# Fitting a minibinder to a glycine-rich strand

Glycine has no side chain to grip, so a binder facing a glycine-rich strand must find its hold on bare backbone and on the groups nearby. This MaoC-like domain-containing protein from Myxococcia poses that problem, with leucines interrupting the glycines and basic residues lying alongside.

Target sequence: MSDAAARALYYEDVEVGRELASGWYEVGRDEIVEYARRWDPFDFHLDEQAARNSIFGGLAACAAHVFAINSRLSHDLPGGPFALVAGLGGDGLALLAPVRAGARVRLVRRFLEARVSKKRPEAGVVRFEDRLETPEGETLFRTSGSVLLRRRDAGASTRT

Starting minibinder, 74 residues: SFLSLFNFFFYDFDEFKPFLEDFASENFGPSLRKFILDSFDDFKDSVAGSDPNEPKFFNFQIDEDVYKELKELD

Here is the predicted structure of the unmutated complex.
């Protein structure tokens, strides 16, 4: 028996305008340097002095790392994983402010739209916006996504 | 679990759709191809009214059981 079915977010569970939030995540200095050393080794992501002299004004996570934090925290959202038929993609990525060493961030997902798929009525199309925010309410990173979610069948089968 | 089948970046749905149709025809059987193209139409509808100058990405992921069912029909 699959735990995913018991703890998954189905189309009917989505409320447009509702926000789900992860717990708080502290972005460590060593984490920033280790990630950048492997994947984006510019000196302003590796070295404090170079970072202070850069447009960032201090050590900050590289863009790929910020997106990875968003993806990691999406697994911490309440309600369980999407009861996914398919992931569809989304619109752009926006880095709105640096994610600095020692920053505390959380992911907030806001549901923007939900409707039954005309092409595949056993599923619904859901659009959402993800943002990484600080405890003070500043948004550091934003992206939007769309998914095709499974609809529940249990209520319909018991009415006849 | 889910499978990541492809990820494409593009600006205009109508300009990109012929490429996606060719790609799907070359790589998938009829049932999966239809599912992909139907999903693309759902994606287009979900982002209606978004900024046309902003890049979109079709990061297509499919539930593993759904994939197996469609592949068996092919």
């Amino acid at each position: 028996m699959s735990d995913a079915a018991a703890r998954a977010l189905y189309y009917e569970d989505v409320e447009v305008g509702r926000e789900l939030a992860s717990g708080w995540y502290e972005v460590g200095r060593d984490e920033i340097v280790e990630y950048a050393r492997r994947w984006d080794p510019f000196d302003f992501h590796l070295d404090e002095q170079a970072a202070r002299n850069s447009i960032f004004g201090g050590l900050a996570a590289c863009a790929a790392h910020v997106f990875a934090i968003n993806s990691r925290l999406s697994h911490d959202l309440p309600g369980g994983p999407f009861a996914l038929v398919a992931g569809l993609g989304g619109d752009g990525l926006a880095l709105l402010a640096p994610v600095r060493a020692g920053a505390r961030v959380r992911l907030v997902r806001r549901f923007l739209e939900a409707r039954v798929s005309k092409k595949r009525p056993e599923a619904g199309v859901v659009r959402f916006e993800d943002r990484l925010e600080t405890p003070e309410g500043e948004t550091l990173f934003r992206t939007s996504g769309s998914v095709l979610l499974r609809r529940r069948d249990a209520g319909a089968s018991t009415r006849t | 679990s889910f499978l990541s089948l492809f990820n494409f970046f593009f600006y205009d749905f109508d300009e990109f759709k012929p490429f996606l149709e060719d790609f799907a025809s070359e790589n998938f059987g009829p049932s999966l191809r239809k599912f992909i193209l139907d999903s693309f139409d759902d994606f287009k509808d979900s982002v209606a009214g978004s900024d046309p100058n902003e890049p979109k990405f079709f990061n297509f992921q499919i539930d593993e059981d759904v994939y197996k069912e469609l592949k068996e029909l092919d």

The binder's third and fourth strands pair with the target's backbone between Val85 and Gly90, while its second helix reaches toward the target's Arg115 and Lys119. All structures and binding outcomes here come from computation, not experiment.

Each design mutates the working design, the best so far, and is compared with it. Residues numbered 84 or higher belong to the target, and lower numbers to the binder unless stated otherwise.

## The helix and the paired strands

The first design combines Asp45Glu and Phe58Ile. In the helix, Asp45 makes a salt bridge and a backbone hydrogen bond with the target's Arg115, while Phe58 rests on Leu88. Predicted engagement of the target stays about the same. Glu45 keeps the salt bridge without the hydrogen bond, Ile58 only grazes Leu88 and Gly89, and Phe57 leaves Gly89. These contacts seem dispensable, and the starting sequence remains the working design.

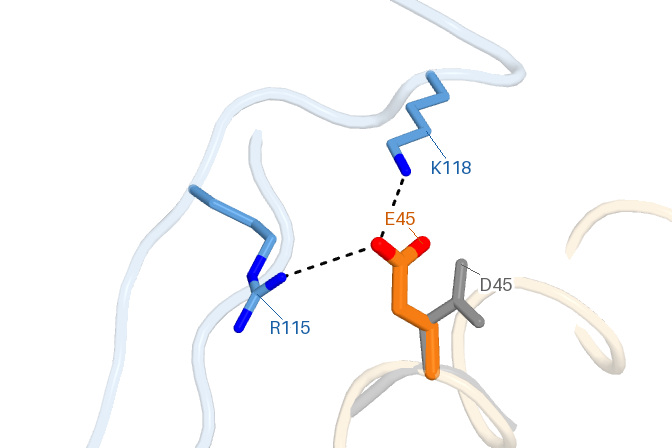
Asp45Glu near Arg115 and Lys118, with the old side chain gray, the new one orange and target residues blue. Throughout, dashed lines are the polar contacts of just the one model drawn; the text goes by what most predictions agree on, which may be fewer bonds.

Next come Phe43Leu, Phe58Tyr and Asp63Ala. Helical Phe43 covers the target's Leu88, Gly89 and Gly90, Phe58 touches Leu88, and Asp63 pairs with Val85 and forms a salt bridge to Arg150. According to the prediction, this variant binds far worse than the working design. Tyr58 still meets Leu88, but Leu43 misses Gly90 and Ala63 keeps only its backbone bond. Reduced packing may be responsible, and new salt bridges from Asp38 to Lys119 and Asp65 to Arg150 do not compensate.

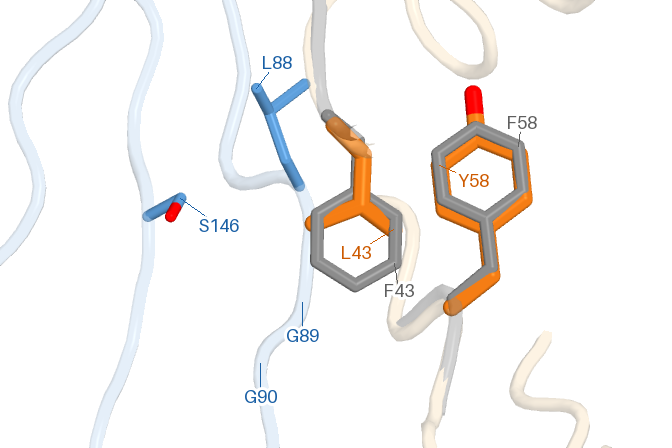
Phe43Leu and Phe58Tyr with Leu88, Gly89, Gly90 and Ser146.

Ser39Phe, Ser46Tyr and Gln61Ser change both helix and strand. Ser39 brushes the target's Leu88 and Leu148, Ser46 hydrogen-bonds to Ser146, and Gln61 pairs with the backbone of Gly87. The predicted effect on binding is strongly unfavorable. The binder cannot be placed with confidence. Two rings replacing small serines could crowd the helix face, though no single mutation can be blamed.

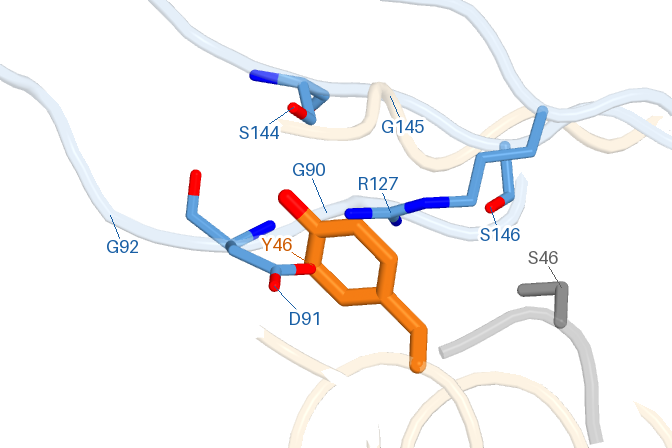
Ser46Tyr, laid onto the earlier pose, near Asp91, Arg127 and Ser146.

Another design pairs Asp41Glu with Phe57Trp. Asp41 lies against the target's Lys119 in a salt bridge, while Phe57, on the third strand, covers Gly89, Gly90 and Asp91 and shares a backbone bond with Gly90. Set against the working design, the variant is predicted to bind better. Trp57 retains those contacts and reaches Leu93, and Asn59 gains a backbone bond to Leu88. Glu41 touches Lys119 without the salt bridge. The broader indole plausibly suits this flat surface, although the pair is not separated. Both mutations enter the working design.

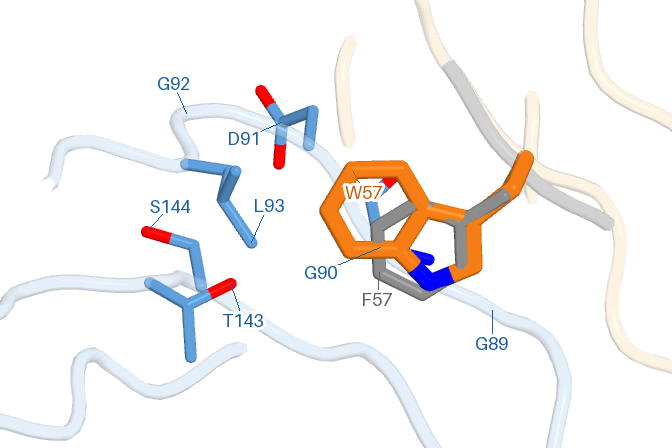
Phe57Trp beside the target stretch from Gly89 to Leu93.

## Helix neighbors and adjoining loops

Asp38Ala and Ile62Glu alter a helix residue resting on the target's Lys119 and a fourth-strand residue just touching Val85 and Ala86. What happens to predicted binding is that it falls sharply. No reliable pose emerges. Removing an acid beside lysine could hurt, as could placing a charge near nonpolar side chains.

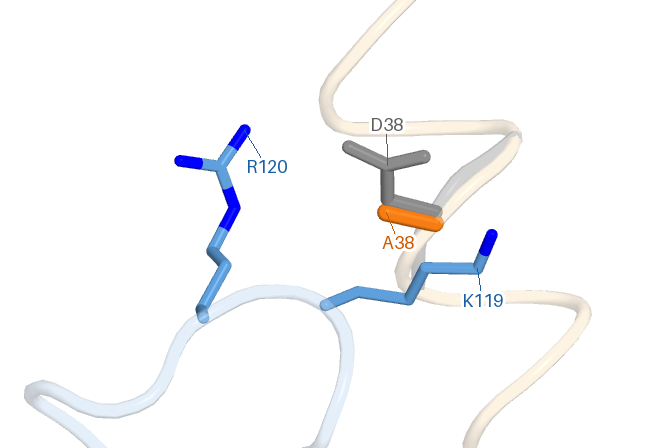
Asp38Ala, laid onto the earlier pose, near Lys119 and Arg120.

In Ser39Lys with Pro55Ser, both original residues make only glancing contact: the serine with the target's Leu88 and Leu148, the loop proline with Asp91 and Gly92. Modelled engagement of the target weakens greatly. The binder's placement is again uncertain. Lysine may be poorly accommodated among leucines, and losing proline may loosen the loop.

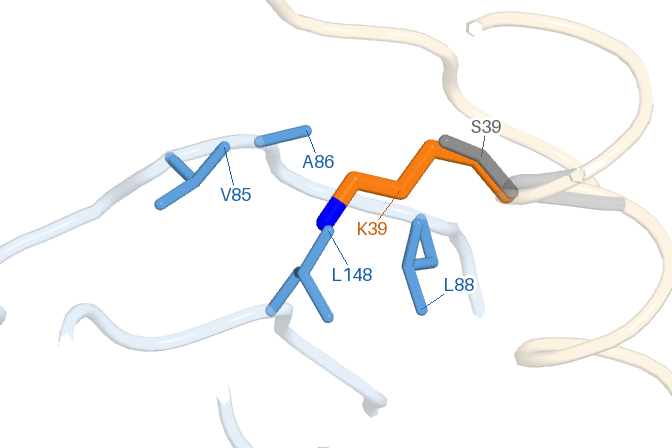
Ser39Lys, laid onto the earlier pose, with Val85, Ala86, Leu88 and Leu148.

Asp42Gly, Ser46Gln and Phe60Lys come together. Asp42 hydrogen-bonds to the target's Ser117 and touches Val125, Ser46 bonds to Ser146, and the loop residue Phe60 lies on Ala86 and Leu88. The prediction has this variant binding much worse than the working design. It adopts another pose, in which none of the new residues holds a steady target contact. Losing polar anchors may contribute, and glycine also tends to destabilize helices.

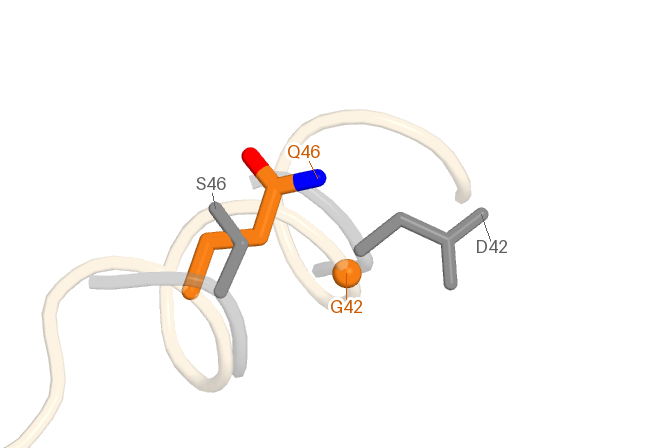
Asp42Gly and Ser46Gln, with the old binder laid onto the new pose and no target residue close enough to draw.

The next mutations are Phe2Tyr, Asp38Ser and Phe43Tyr. Phe2, on the first strand, touches the target's Leu84, Asp38 meets Lys119, and Phe43 now spans Leu88 through Gly90 plus Ser146. The computed effect on binding is very unfavorable. Tyr2 and Ser38 keep their partners, and Trp57 gains Gly92. Tyr43 hydrogen-bonds to the Gly90 backbone but loses Ser146. These modest shifts do not readily explain the drop, though burying hydroxyls can cost more than a new bond repays.

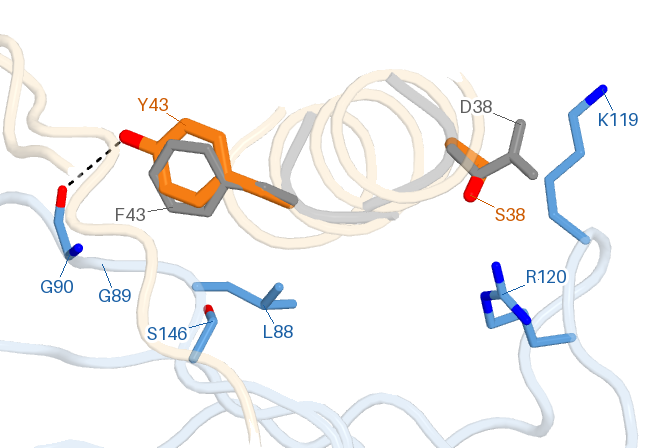
Phe43Tyr and Asp38Ser with Leu88, Gly90, Lys119 and Ser146.

Glu41Ala and Phe60Tyr replace residues that contact the target's Lys119 and its Ala86 and Leu88, respectively. Relative to the working design, predicted binding is far worse. The pose changes, leaving neither new residue in steady contact. Loss of charge near the lysine or added polarity near the leucine could be the cause.

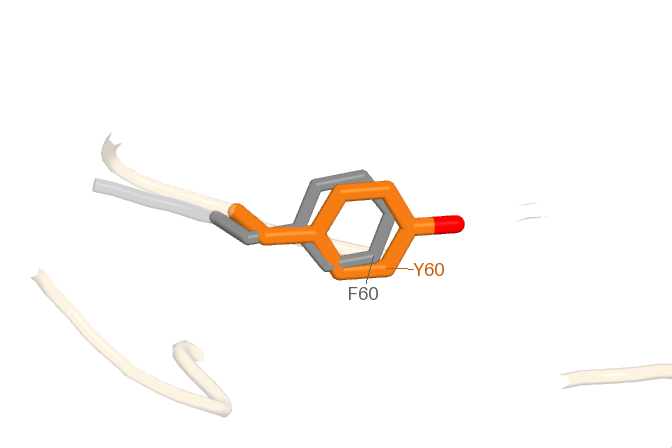
Phe60Tyr, with the old binder laid onto the new pose and no target residue near enough to show.

## Along the strand edge

Ser50Glu changes a loop residue that skims the target's Asp91, and Asp63Ile changes one that lies on Val85 and pairs with its backbone. Binding is expected to go down steeply. Ile63 preserves both Val85 interactions, while Glu50 has no lasting contact. Repulsion from Asp91 is conceivable, but the contacts leave the cause open.

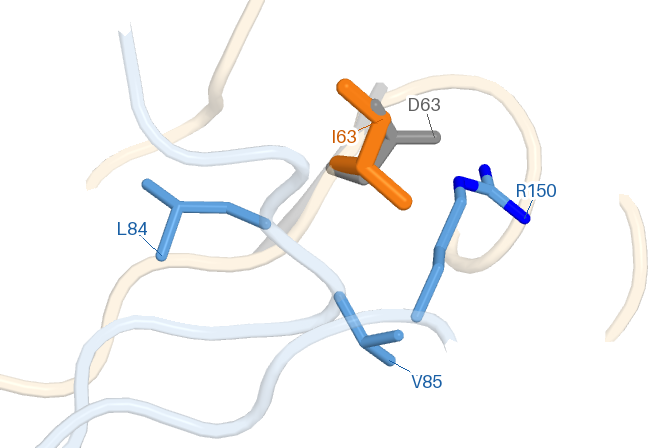
Asp63Ile with Leu84, Val85 and Arg150.

Trp57Lys and Asn59Ile follow. Trp57 covers the target's Gly89, Gly90, Asp91 and Leu93, and Asn59 pairs with Leu88. Predicted engagement of the target wanes dramatically. Lys57 keeps only the backbone bond to Gly90, while Ile59 adds packing and a backbone bond at Gly89. Phe43 also loses Ser146, and Phe58 loses Leu88. Extra strand pairing apparently cannot make up for the lost nonpolar coverage.

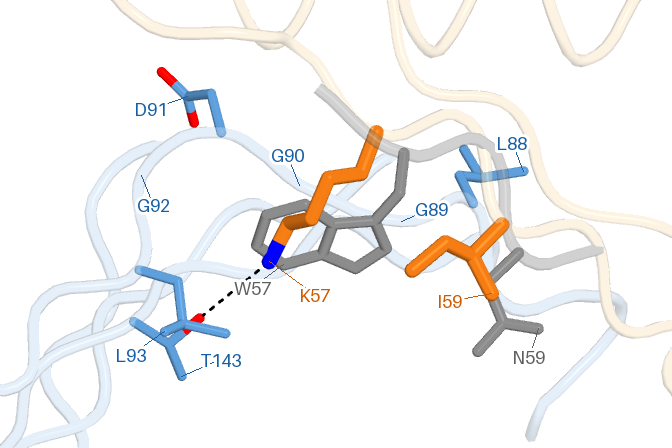
Trp57Lys and Asn59Ile along the target stretch from Leu88 to Leu93.

Ser39Leu, Asn59Ala and Phe60Pro cluster around the target's Leu88. Ser39 grazes it, Asn59 bonds to its backbone, and Phe60 rests on it and Ala86. According to the prediction, this variant binds better than the working design. Leu39 now packs against Ala86 and Leu88, Pro60 only brushes Gly87 and Leu88, and Ala59 keeps the backbone bond. Asp38 gains a salt bridge to Lys119 and Lys56 meets Asp91, while Phe35 leaves Val85 and Ala86, and Phe58 leaves Leu88. Leucine may take over the vacated ring's role, so these mutations could depend on one another. All three are carried forward.

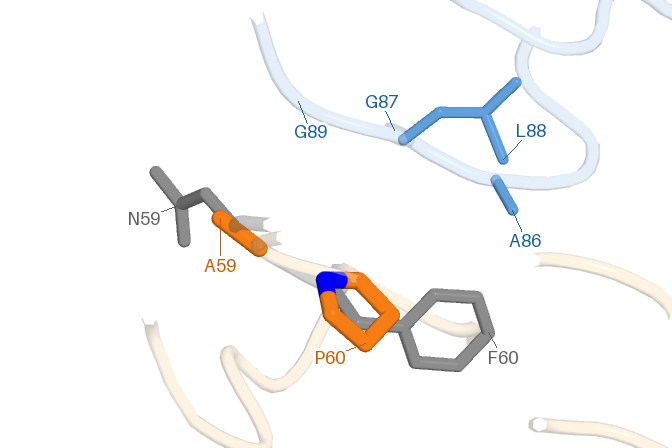
Asn59Ala and Phe60Pro beside Ala86, Gly87, Leu88 and Gly89.

## The binder's N-terminal region and aromatic contacts

Ser4Asn, in the first strand, and Tyr11Phe, in a loop, change residues with no steady target contact. The predicted effect on binding is unfavorable. Neither replacement gains a partner, and Val47 loses its contact with the target's Asp91. Any explanation is probably indirect, perhaps through the binder's own fold.

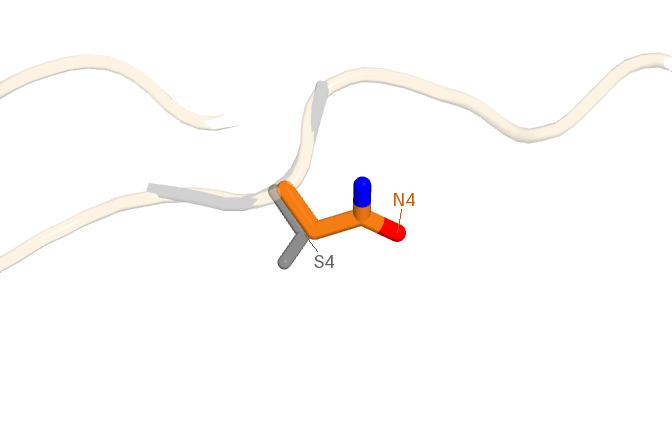
Ser4Asn, with no target residue close enough to draw.

Phe43Ala and Asp45Ser shorten helix side chains. Phe43 covers the target's Leu88 through Gly90 and Ser146, whereas Asp45 now barely reaches Arg115. Compared with the working design, modelled binding is much worse. No trustworthy pose is found. The missing ring is the likelier cause, given its wider contact, but it is not tested alone.

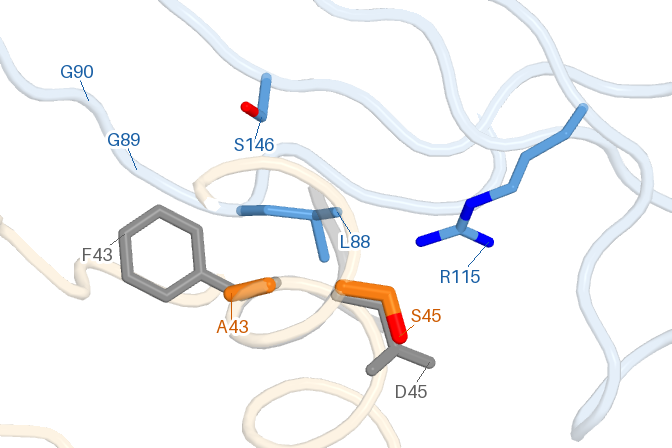
Phe43Ala and Asp45Ser, laid onto the earlier pose, with Leu88, Gly90, Arg115 and Ser146.

Phe2Ile accompanies Trp57Phe. Phe2 rests on the target's Leu84, and Trp57 extends from Gly89 to Leu93. Predicted binding goes down a long way. Ile2 still touches Leu84. Phe57 keeps Gly89 and Gly90 and meets the target's Phe67, but loses Asp91 and Leu93. Asp63 bonds with Val85 and Arg150, while the Asp38 salt bridge and the Phe43 contact with Ser146 disappear. This fits a preference for the larger ring at 57, though position 2 may share the cost.

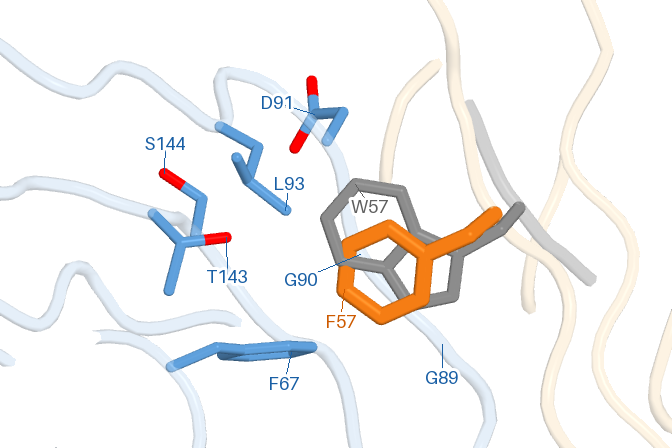
Trp57Phe with the target's Phe67, Gly89, Gly90, Asp91 and Leu93.

Phe2Leu and Phe43Leu replace the rings lying on the target's Leu84 and across Leu88 through Gly90 and Ser146. Computed engagement of the target drops markedly. Leu2 retains Leu84, but Leu43 misses Gly90 and Ser146, and the Asp38 salt bridge is lost. A branched side chain probably covers exposed backbone less well than a flat ring.

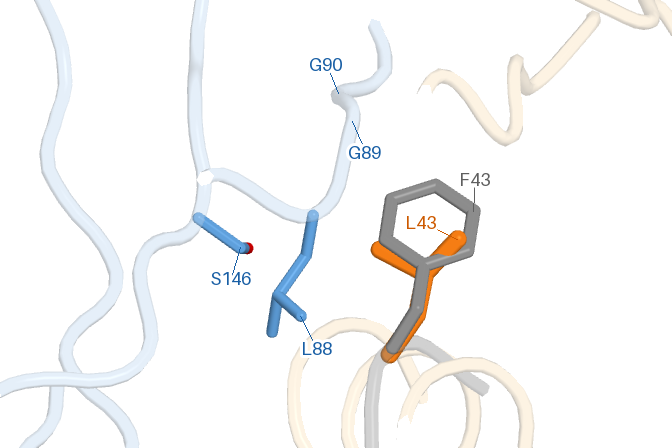
Phe43Leu with Leu88, Gly89, Gly90 and Ser146.

## What this target wants

The best design carries Ser39Leu, Asp41Glu, Phe57Trp, Asn59Ala and Phe60Pro. It is predicted to bind far better than the start, with a confidently modelled interface.

Final sequence: SFLSLFNFFFYDFDEFKPFLEDFASENFGPSLRKFILDLFEDFKDSVAGSDPNEPKWFAPQIDEDVYKELKELD

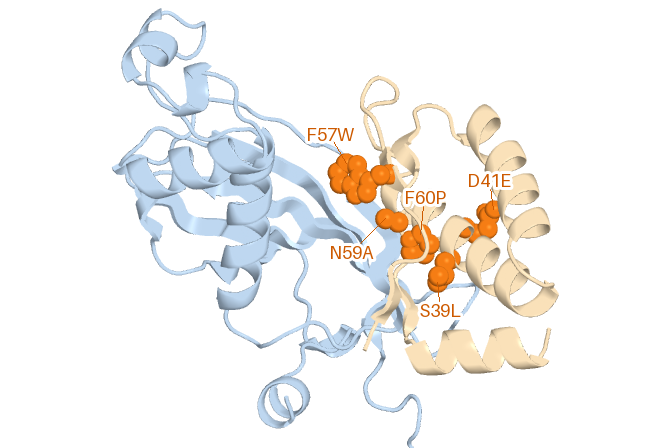
The final complex, with the target pale blue, the binder pale orange and side chains that differ from the start as orange spheres.

The predictions favor flat aromatic side chains over the target's glycines: Phe43 across Leu88 to Gly90, and Trp57 reaching on to Leu93. They favor a medium-sized nonpolar residue at 39, in company with Ala59 and Pro60, to cover Ala86 and Leu88. Phe2 supplies a further contact at Leu84. Backbone bonds from binder positions 57, 59 and 61 to the target's Gly90, Leu88 and Gly87 align the strands.

On the polar flank, the favored arrangement keeps acidic Asp38 and Glu41 beside the target's Lys119, Asp42 bonded to Ser117, and a small Ser46 bonded to Ser146.

The predictions discourage shrinking the rings at 2, 43 or 57, adding hydroxyls at 2, 43 or 60, placing charges at 39, 60 or 62, enlarging Ser46, and removing the helix's acids near Lys119. Because every design changes several residues at once, these preferences are inferences from combinations.